# Antibody variants against a DUF371 protein

The target was a DUF371 domain-containing protein from a Theionarchaea archaeon.

Target sequence: MLLTAYGHQNIRGTHSTTIEVTTEDYLTKRGNCIIGVRASHSLSDLRETLFLLKGSHIKVTFSIKGEKGNEEKDEVMGFVHPSLEFTDTRAIIIRKSSFLCPRTLLVQSTKGAVDLNRQLIEKMKNPHQKMVIEINAF

Starting antibody Fv, with each chain numbered sequentially: VH: DVQLQESGPSLVKPSQTLSLTCSVTGDSLTRGAWSWIRKFPGNRLEYMGFVLSGGLTLYNPSLKSRISITRDTSKNQYYLDLNSVTTEDTATYYCANLQKNYWGQGTLVTVSA VL: DIVLTQSPATLSVTPGNSVSLSCRASQSIENYLHWYQQKSHESPRLLIKYASTLESGIPSRFSGSGSGTDFTLSINSVETEDFGMYFCQQSFMQPKTFGGGTKLEIK

The two are predicted to dock like this:
């Protein structure tokens, strides 16, 4: 399944244990786990499909296209915990920890924001940069 | 009342593809996870995988690329294809939806020369 | 994969007595453990879901307990219709897996 998000001048992508994408257009430099804003979908929008993926390990791929076919990509794997309810309308959070909340998509993730491709993060500091987010079961 | 009914050959030769159909009556394939489960001689059960109405699948890694589960929502049917079978694939095959507690009656498929 | 180990493999019992069947998971599966009964030539029949919740239409002599890695199915005052195979099944992690089964037979 696919969703999109956009860059923001305050994106830092430095949080050691979480990755976040938000539907909101607001971001301060304090939000160092956020790597995309104005997301096309929330957890609640994806809820029906995510319920059927409970108990799966999934891969989330972040990709951007530059001009002339230059592309920055990264991926993270994690676990869709069966207790997740996917009720939040704003944030999608991927965590290295096992903490469960309405904003959580994945636990026990392989990466936090700091572990992501730095060239991808630098390009996401441009508010016009579009990022494609792909969720795959494997 | 909901009914799941397996159909297909009862005998398949080694190296061939085992193909089964599950016909669903009383409910629609448009929601839920529709699965195949098999029971080997000796009473071992194996969850093979599922398909969603949109075509997304998840397979047991033990079956690797040998398995394909597909569906036809217009016929309210879903299918199992298991490639390159051996005698170790001899089992009773069930179609099922575990979330809704639907089980077919099972069909024995024997793989032998 | 999560391995479910059922014990004993076979349990012989006189009708009227009570029994307990064990299922042990190779890692925590919280309460995502379900119990099925399967008699010869029949489909599996769900008895207990989520470790301890009795499925609608199942006699109250069946009960389940446990969490994490150790689970028990109890049958109070076994009846002749209870003989057959019993399987535990986990839904915590894909692929879903079943235990090897316990055969309940008449002594």
């Amino acid at each position: 399944m696919l969703l999109t998000a956009y860059g923001h001048q305050n994106i830092r992508g430095t949080h050691s244990t979480t990755i976040e994408v938000t539907t909101e257009d607001y971001l301060t430099k304090r939000g160092n786990c956020i790597i995309g804003v104005r997301a096309s979908h929330s957890l609640s929008d994806l809820r029906e499909t995510l319920f059927l993926l409970k108990g799966s390990h999934i891969k989330v791929t972040f990709s951007i296209k530059g001009e002339k076919g230059n592309e920055e990509k990264d991926e993270v794997m994690g676990f869709v915990h069966p207790s997740l309810e996917f009720t939040d309308t704003r944030a999608i959070i991927i965590r290295k920890s096992s903490f469960l909340c309405p904003r959580t998509l994945l636990v026990q993730s392989t990466k936090g924001a700091v572990d992501l491709n730095r060239q991808l993060i630098e390009k996401m500091k441009n508010p016009h940069q579009k990022m494609v987010i792909e969720i795959n079961a494997f | 009342d909901v009914q799941l009914q397996e159909s297909g050959p009862s005998l398949v030769k080694p190296s061939q593809t085992l193909s089964l159909t599950c016909s669903v009556t009383g409910d629609s394939l448009t929601r839920g996870a529709w699965s195949w489960i098999r029971k080997f001689p000796g009473n071992r059960l194996e969850y093979m995988g599922f398909v969603l109405s949109g075509g997304l699948t998840l397979y047991n890694p033990s079956l690797k690329s040998r398995i394909s589960i597909t569906r036809d929502t217009s016929k309210n049917q879903y299918y199992l294809d298991l490639n390159s079978v051996t005698t170790e694939d001899t089992a009773t095959y069930y179609c099922a939806n575990l979330q809704k507690n639907y089980w077919g009656q099972g069909t024995l498929v024997t793989v032998s020369a | 994969d999560i391995v479910l180990t059922q014990s004993p493999a076979t349990l012989s019992v006189t009708p009227g007595n009570s029994v307990s069947l064990s299922c042990r998971a190779s890692q925590s599966i919280e309460n995502y453990l379900h119990w099925y009964q399967q008699k010869s030539h029949e489909s599996p029949r769900l008895l207990i879901k989520y470790a301890s919740t009795l499925e609608s239409g199942i006699p109250s002599r069946f009960s389940g307990s446990g969490s994490g890695t150790d689970f028990t199915l109890s049958i109070n005052s076994v009846e002749t219709e209870d003989f057959g195979m019993y399987f535990c099944q986990q839904s915590f992690m894909q692929p879903k897996t079943f235990g090897g089964g316990t055969k309940l037979e008449i002594k």

All structures and binding outcomes here were computed, not measured.

## CDR-H1, CDR-H2 and CDR-L3

The first variant combined heavy G32S and light S91E. Heavy G32 had only grazed target L52, and light S91 had grazed target P82. Carrying both swaps, the binder was predicted to attach more firmly, and it became the best design so far.

Neither new side chain made a substantial contact, but the pose shifted. Heavy F50 settled against target L52, and the backbone of heavy G54 hydrogen-bonded to target E48. Heavy R31 lost its salt bridge to E48 and lay near the like-charged target R47. The benefit was probably indirect, and could not be assigned to either swap alone.

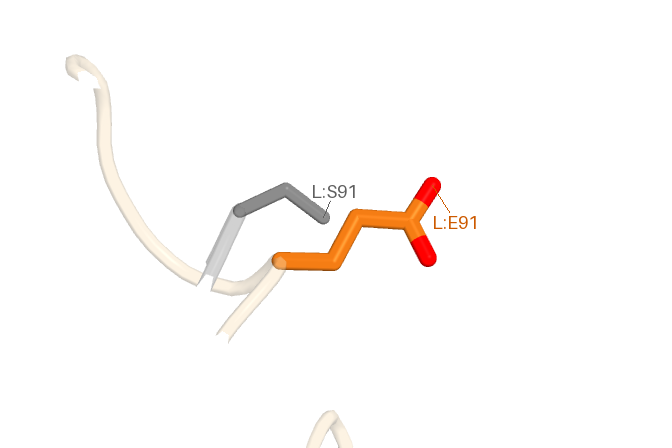
Light S91E, with no target residue near enough to draw; close-ups show old side chains in gray, new ones in orange and target residues in blue. In every panel, a dashed line is a polar contact in that particular model; only those that persist from model to model count as bonds in the text.

The next variant added heavy G54R and light M93Y. Heavy G54 had made the backbone hydrogen bond to target E48, and light M93 had rested on target H57. The computed verdict on the pair was a loss.

The arginine packed against E48 and formed a salt bridge with it, while the tyrosine lay on target F79 instead of H57. Either swap could have been responsible, but a new salt bridge was evidently no guarantee of a gain.

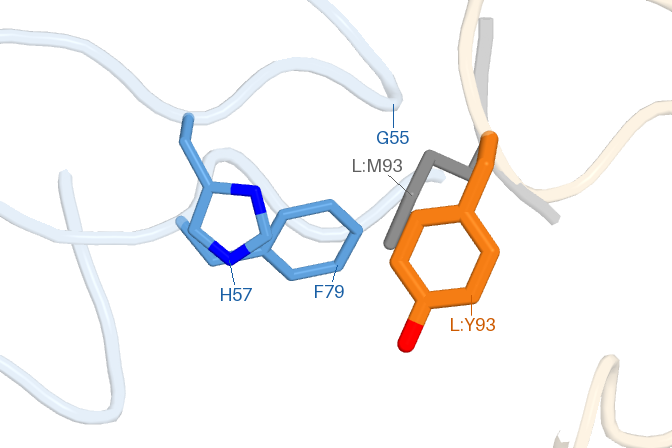
Light M93Y with target G55, H57 and F79.

## The light chain around target F79 to S83

Light Y32T replaced a tyrosine that had packed against target H81 and P82 and hydrogen-bonded to S83. In summary, the swap was a predicted setback.

Threonine made no lasting contact. The pose shifted, light E30 picked up a hydrogen bond to target S83, and heavy R31 regained its salt bridge. These apparently could not replace a ring that both covered the target loop and carried a hydroxyl out to it.

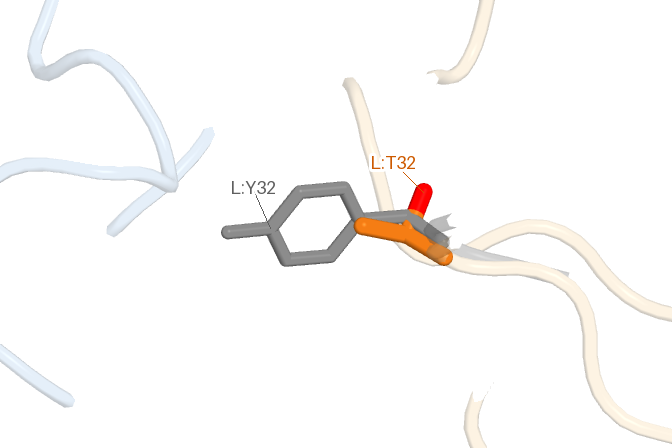
Light Y32T, with the old binder laid onto the new pose and no target residue near enough to draw.

Light M93Y was then tried alone, again replacing the methionine on target H57. The model indicated impaired binding to the target.

As before, the tyrosine lay on target F79 and the H57 contact was gone. This swap was therefore enough for a loss without heavy G54R. A flexible methionine probably fitted beside H57 better than a rigid ring did.

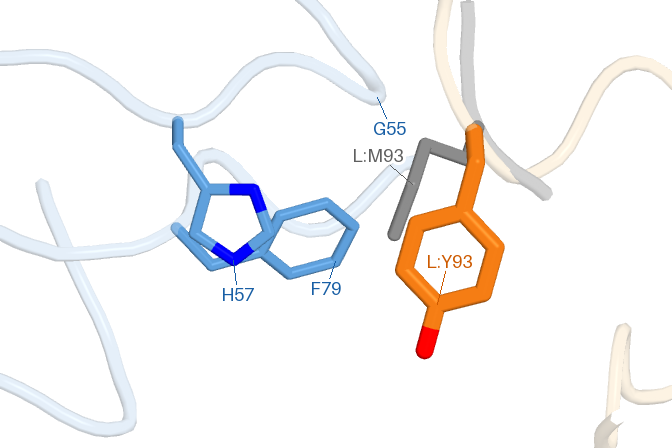
Light M93Y, made alone, with target G55, H57 and F79.

Light E91V changed the glutamate that just brushed target P82. Carrying it, the binder was expected to attach less firmly.

Valine brushed P82 too, but heavy F50 left target L52 and heavy G54 lost its bond to target E48. Both contacts had arrived with the first variant, which suggested that light E91 helped set the binder's position. Its own contacts did not explain how.

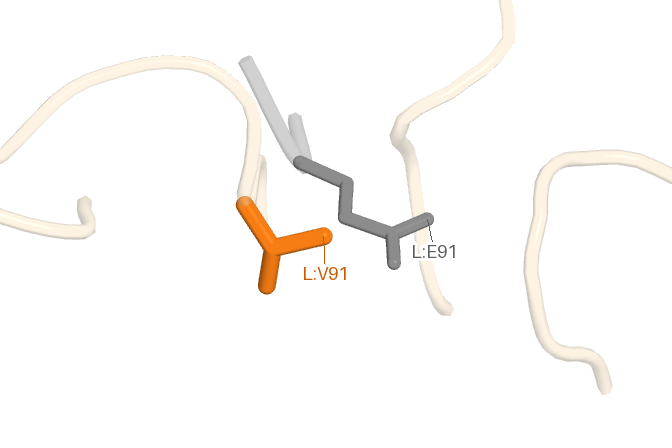
Light E91V, with no target residue near enough to draw.

Light Y32S returned to the tyrosine that met target H81, P82 and S83. The computed verdict was a large loss.

Serine held no steady contact, and the pose shifted, with heavy L58 leaving target L52. Serine and threonine both keep a hydroxyl, so that group alone was insufficient. The tyrosine's reach and broad face were probably what counted.

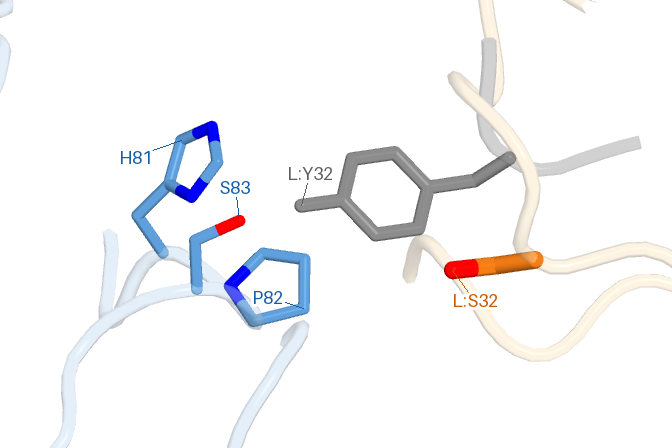
Light Y32S with target H81, P82 and S83.

## CDR-H2 and the target helix

Heavy L52I and heavy L58E were made together. Heavy L52 had packed against target E48 and F51, and heavy L58 against target L52. The pair amounted to a neutral change in the prediction, and was not kept.

In a shifted pose, the isoleucine met target L52 and the glutamate hydrogen-bonded to target S56. Heavy R31 recovered its salt bridge, while heavy F50 and G54 lost their contacts. Gains and losses may simply have cancelled.

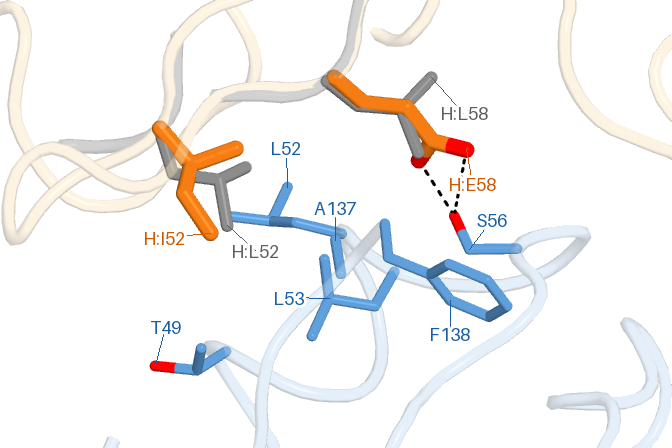
Heavy L52I and L58E, with the old binder laid onto the new pose, beside target T49, L52, L53, S56, A137 and F138.

Heavy G54S and heavy L56T replaced the glycine bonded to target E48 and a leucine that had leaned on target T49. The model indicated severely impaired binding.

Neither new residue kept a contact, and as the pose moved, heavy F50 and L58 both left target L52. Glycine permits backbone shapes that serine resists, and threonine offers less nonpolar surface than leucine. Either change might have loosened this loop from the helix.

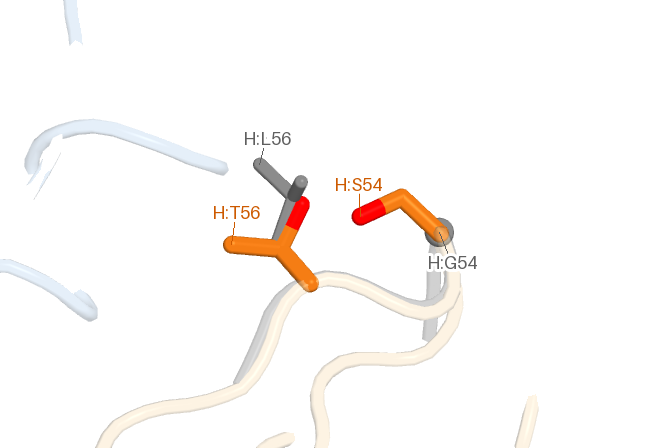
Heavy L56T and G54S, with the old binder laid onto the new pose and no target residue near enough to draw.

## Contacts with the target's strands and nearby loop

Another variant paired heavy S53H with light Q94Y. Heavy S53 had scarcely reached target E48, while light Q94 had packed against target G55 and shared a backbone-to-backbone hydrogen bond with it. With these swaps, the binder was predicted to attach far less firmly.

The histidine found no steady partner. The tyrosine kept the backbone bond but lost the packing. A ring may have fitted poorly there, although the small contact changes did not explain so large a drop, and the histidine could have contributed.

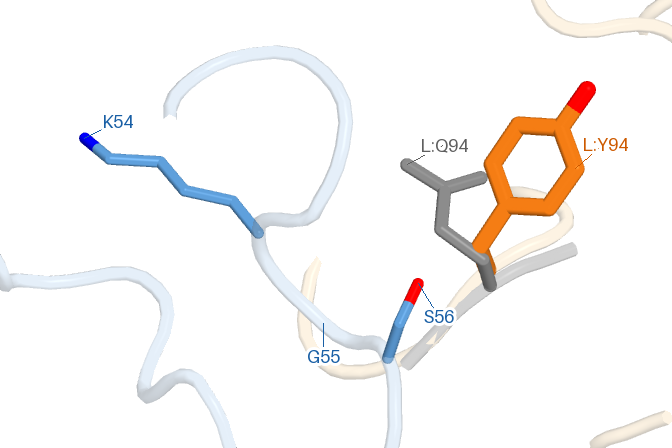
Light Q94Y with target K54, G55 and S56.

Light Y32V and light F92E changed two aromatic residues at once. Light Y32 had contacted target H81, P82 and S83, and light F92 had lain against target F79 and P82. The computed verdict was a large loss.

The binder could not be placed with confidence, so no new contacts could be read. Both rings around P82 were gone, and a charge faced a largely nonpolar patch. That was a plausible cause, though the two swaps could not be separated.

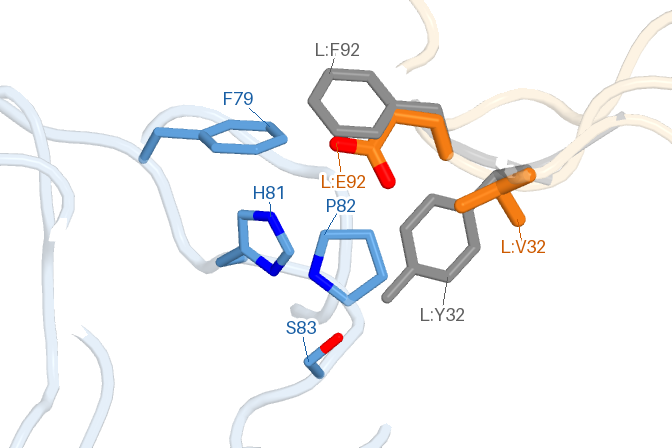
Light F92E and Y32V, with the variant laid onto the earlier design's pose, beside target F79, H81, P82 and S83.

Light E30Y came with light F92N. Light E30 had packed against target H81 and hydrogen-bonded to it, and light F92 had covered target F79 and P82. Taken together, the swaps were a major predicted setback.

Again no reliable pose emerged. Both variants that put a polar residue at light 92 ended this way, suggesting that the phenylalanine was an anchor. Each also carried a second swap, so this remained an inference.

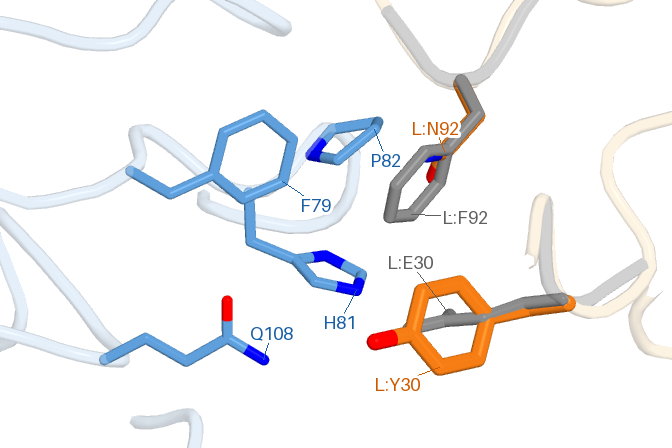
Light F92N and E30Y, with the variant laid onto the earlier design's pose, beside target F79, H81, P82 and Q108.

## The heavy loops and CDR-L3

Heavy L52F enlarged the residue that packed against target E48 and F51. The model indicated essentially unaltered binding, and the leucine stayed.

Phenylalanine touched the same two residues, while heavy G54 lost its bond to E48. There seemed to be room for a ring, but no reward for it.

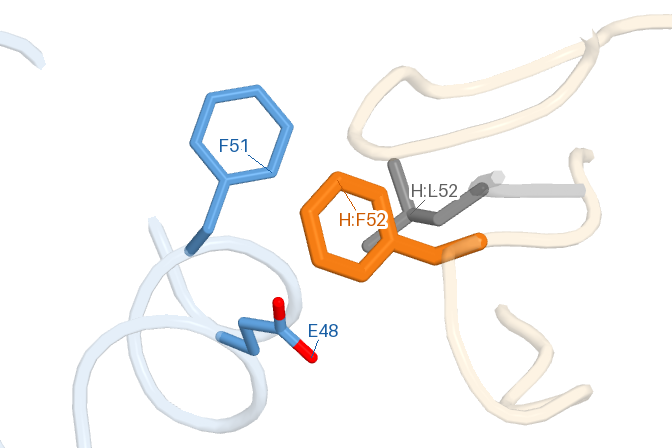
Heavy L52F with target E48 and F51.

Light K96W replaced a lysine that had no steady contact with the target. Carrying it, the binder was expected to attach less firmly.

Tryptophan made no lasting contact either. Heavy R31 regained its salt bridge, but heavy G54 and L58 lost their holds on the helix. The bulky ring may have disturbed neighboring loops, since direct contacts offered no explanation.

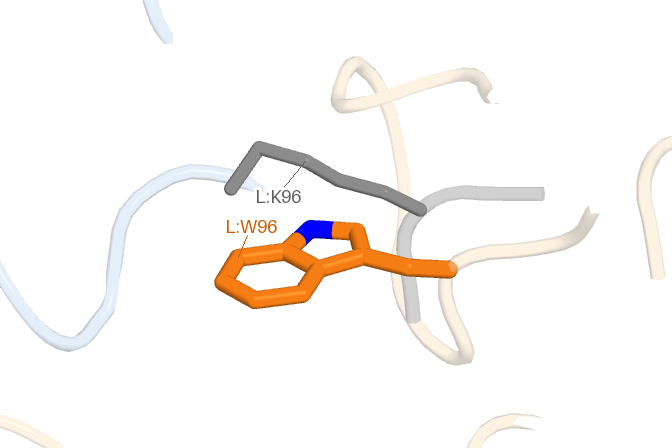
Light K96W, with no target residue near enough to draw.

Light Q94W replaced the glutamine that had packed against target G55 and bonded to its backbone. The computed verdict was a large loss.

The binder took a different pose, with the tryptophan's backbone bonded to target K54 instead. Together with the earlier tyrosine variant, this suggested that large rings did not suit the close approach to G55.

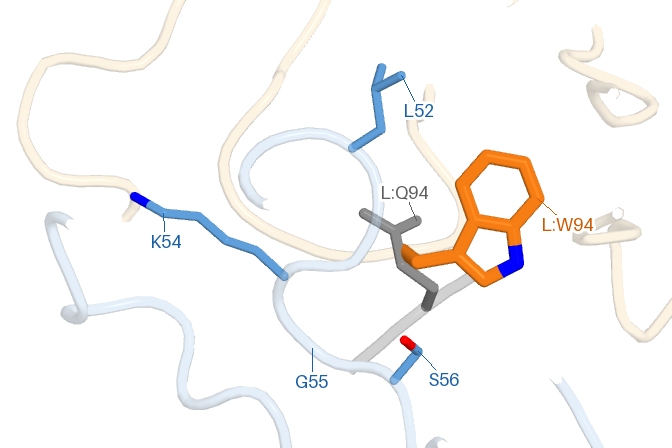
Light Q94W with target L52, K54, G55 and S56.

Heavy L52A shortened the leucine that lay against target E48 and F51. The swap was a predicted improvement, and this variant became the best design so far.

Alanine packed against target L52. Heavy R31 packed on target E48 and restored the salt bridge, no longer lying near target R47, and light F92 regained a contact with target H81. Heavy G54 and L58 lost their contacts.

A small side chain may have let the helix settle more comfortably than leucine, isoleucine or phenylalanine had. The salt bridge alone was an unlikely explanation, since it had also returned in variants that fared worse.

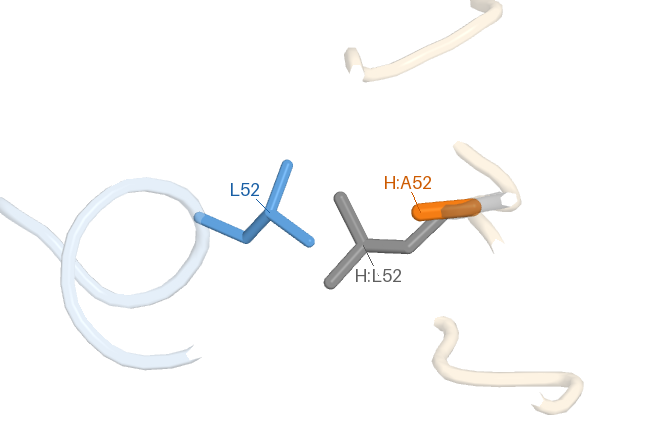
Heavy L52A, with the old binder laid onto the new pose, beside target L52.

Heavy R31N, made on this new background, replaced the arginine that packed against target E48 and formed the salt bridge. The model indicated about the same binding, and the arginine was retained.

Asparagine made no steady contact, so the bridge seemed to add little. Exposed charge pairs often gain little over their separate interactions with water.

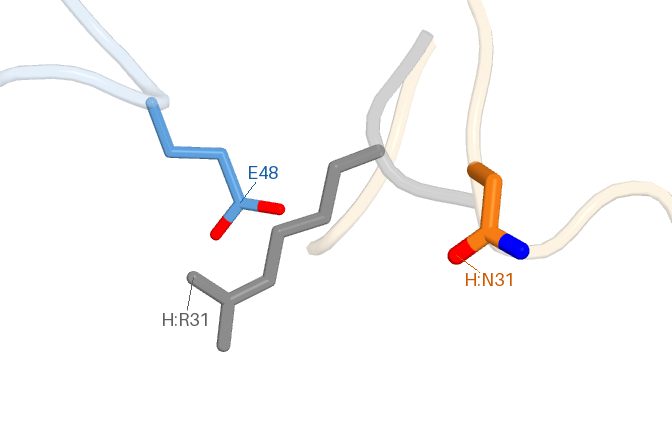
Heavy R31N with target E48.

## The whole interface

The best design overall carried heavy G32S, heavy L52A and light S91E. Its predicted binding was far better than that of the starting antibody, and its interface was modelled with confidence.

Final sequence: VH: DVQLQESGPSLVKPSQTLSLTCSVTGDSLTRSAWSWIRKFPGNRLEYMGFVASGGLTLYNPSLKSRISITRDTSKNQYYLDLNSVTTEDTATYYCANLQKNYWGQGTLVTVSA VL: DIVLTQSPATLSVTPGNSVSLSCRASQSIENYLHWYQQKSHESPRLLIKYASTLESGIPSRFSGSGSGTDFTLSINSVETEDFGMYFCQQEFMQPKTFGGGTKLEIK

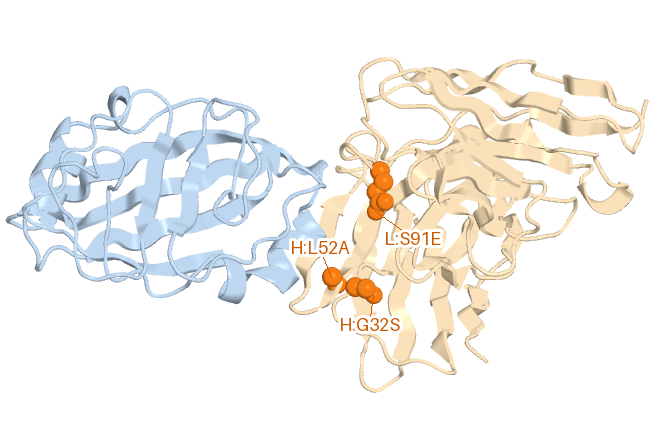
The final complex, with the target in pale blue, the binder in pale orange and side chains that differ from the start as orange spheres.

The predictions favored an aromatic pair over target F79 to S83. Light Y32 covered P82 and hydrogen-bonded to S83, light F92 packed against F79, H81 and P82, and light E30 added a hydrogen bond to H81. Along the neighboring strands, they favored a flexible light M93 against target H57 and F79, and a slender light Q94 bonded to the backbone of target G55.

On the helix, they favored nonpolar packing around target L52 from heavy F50, L56 and a small A52. The salt bridge from heavy R31 to target E48 appeared dispensable. Light 91 did better as glutamate than as valine despite hardly reaching the target, and heavy S32 was never tested separately.

The swaps to avoid, according to the predictions, were small residues at light 32 and large rings at light 93, 94 or 96. Polar residues at light 92, and heavy G54S with L56T, were also disfavored, though that evidence came only from paired swaps.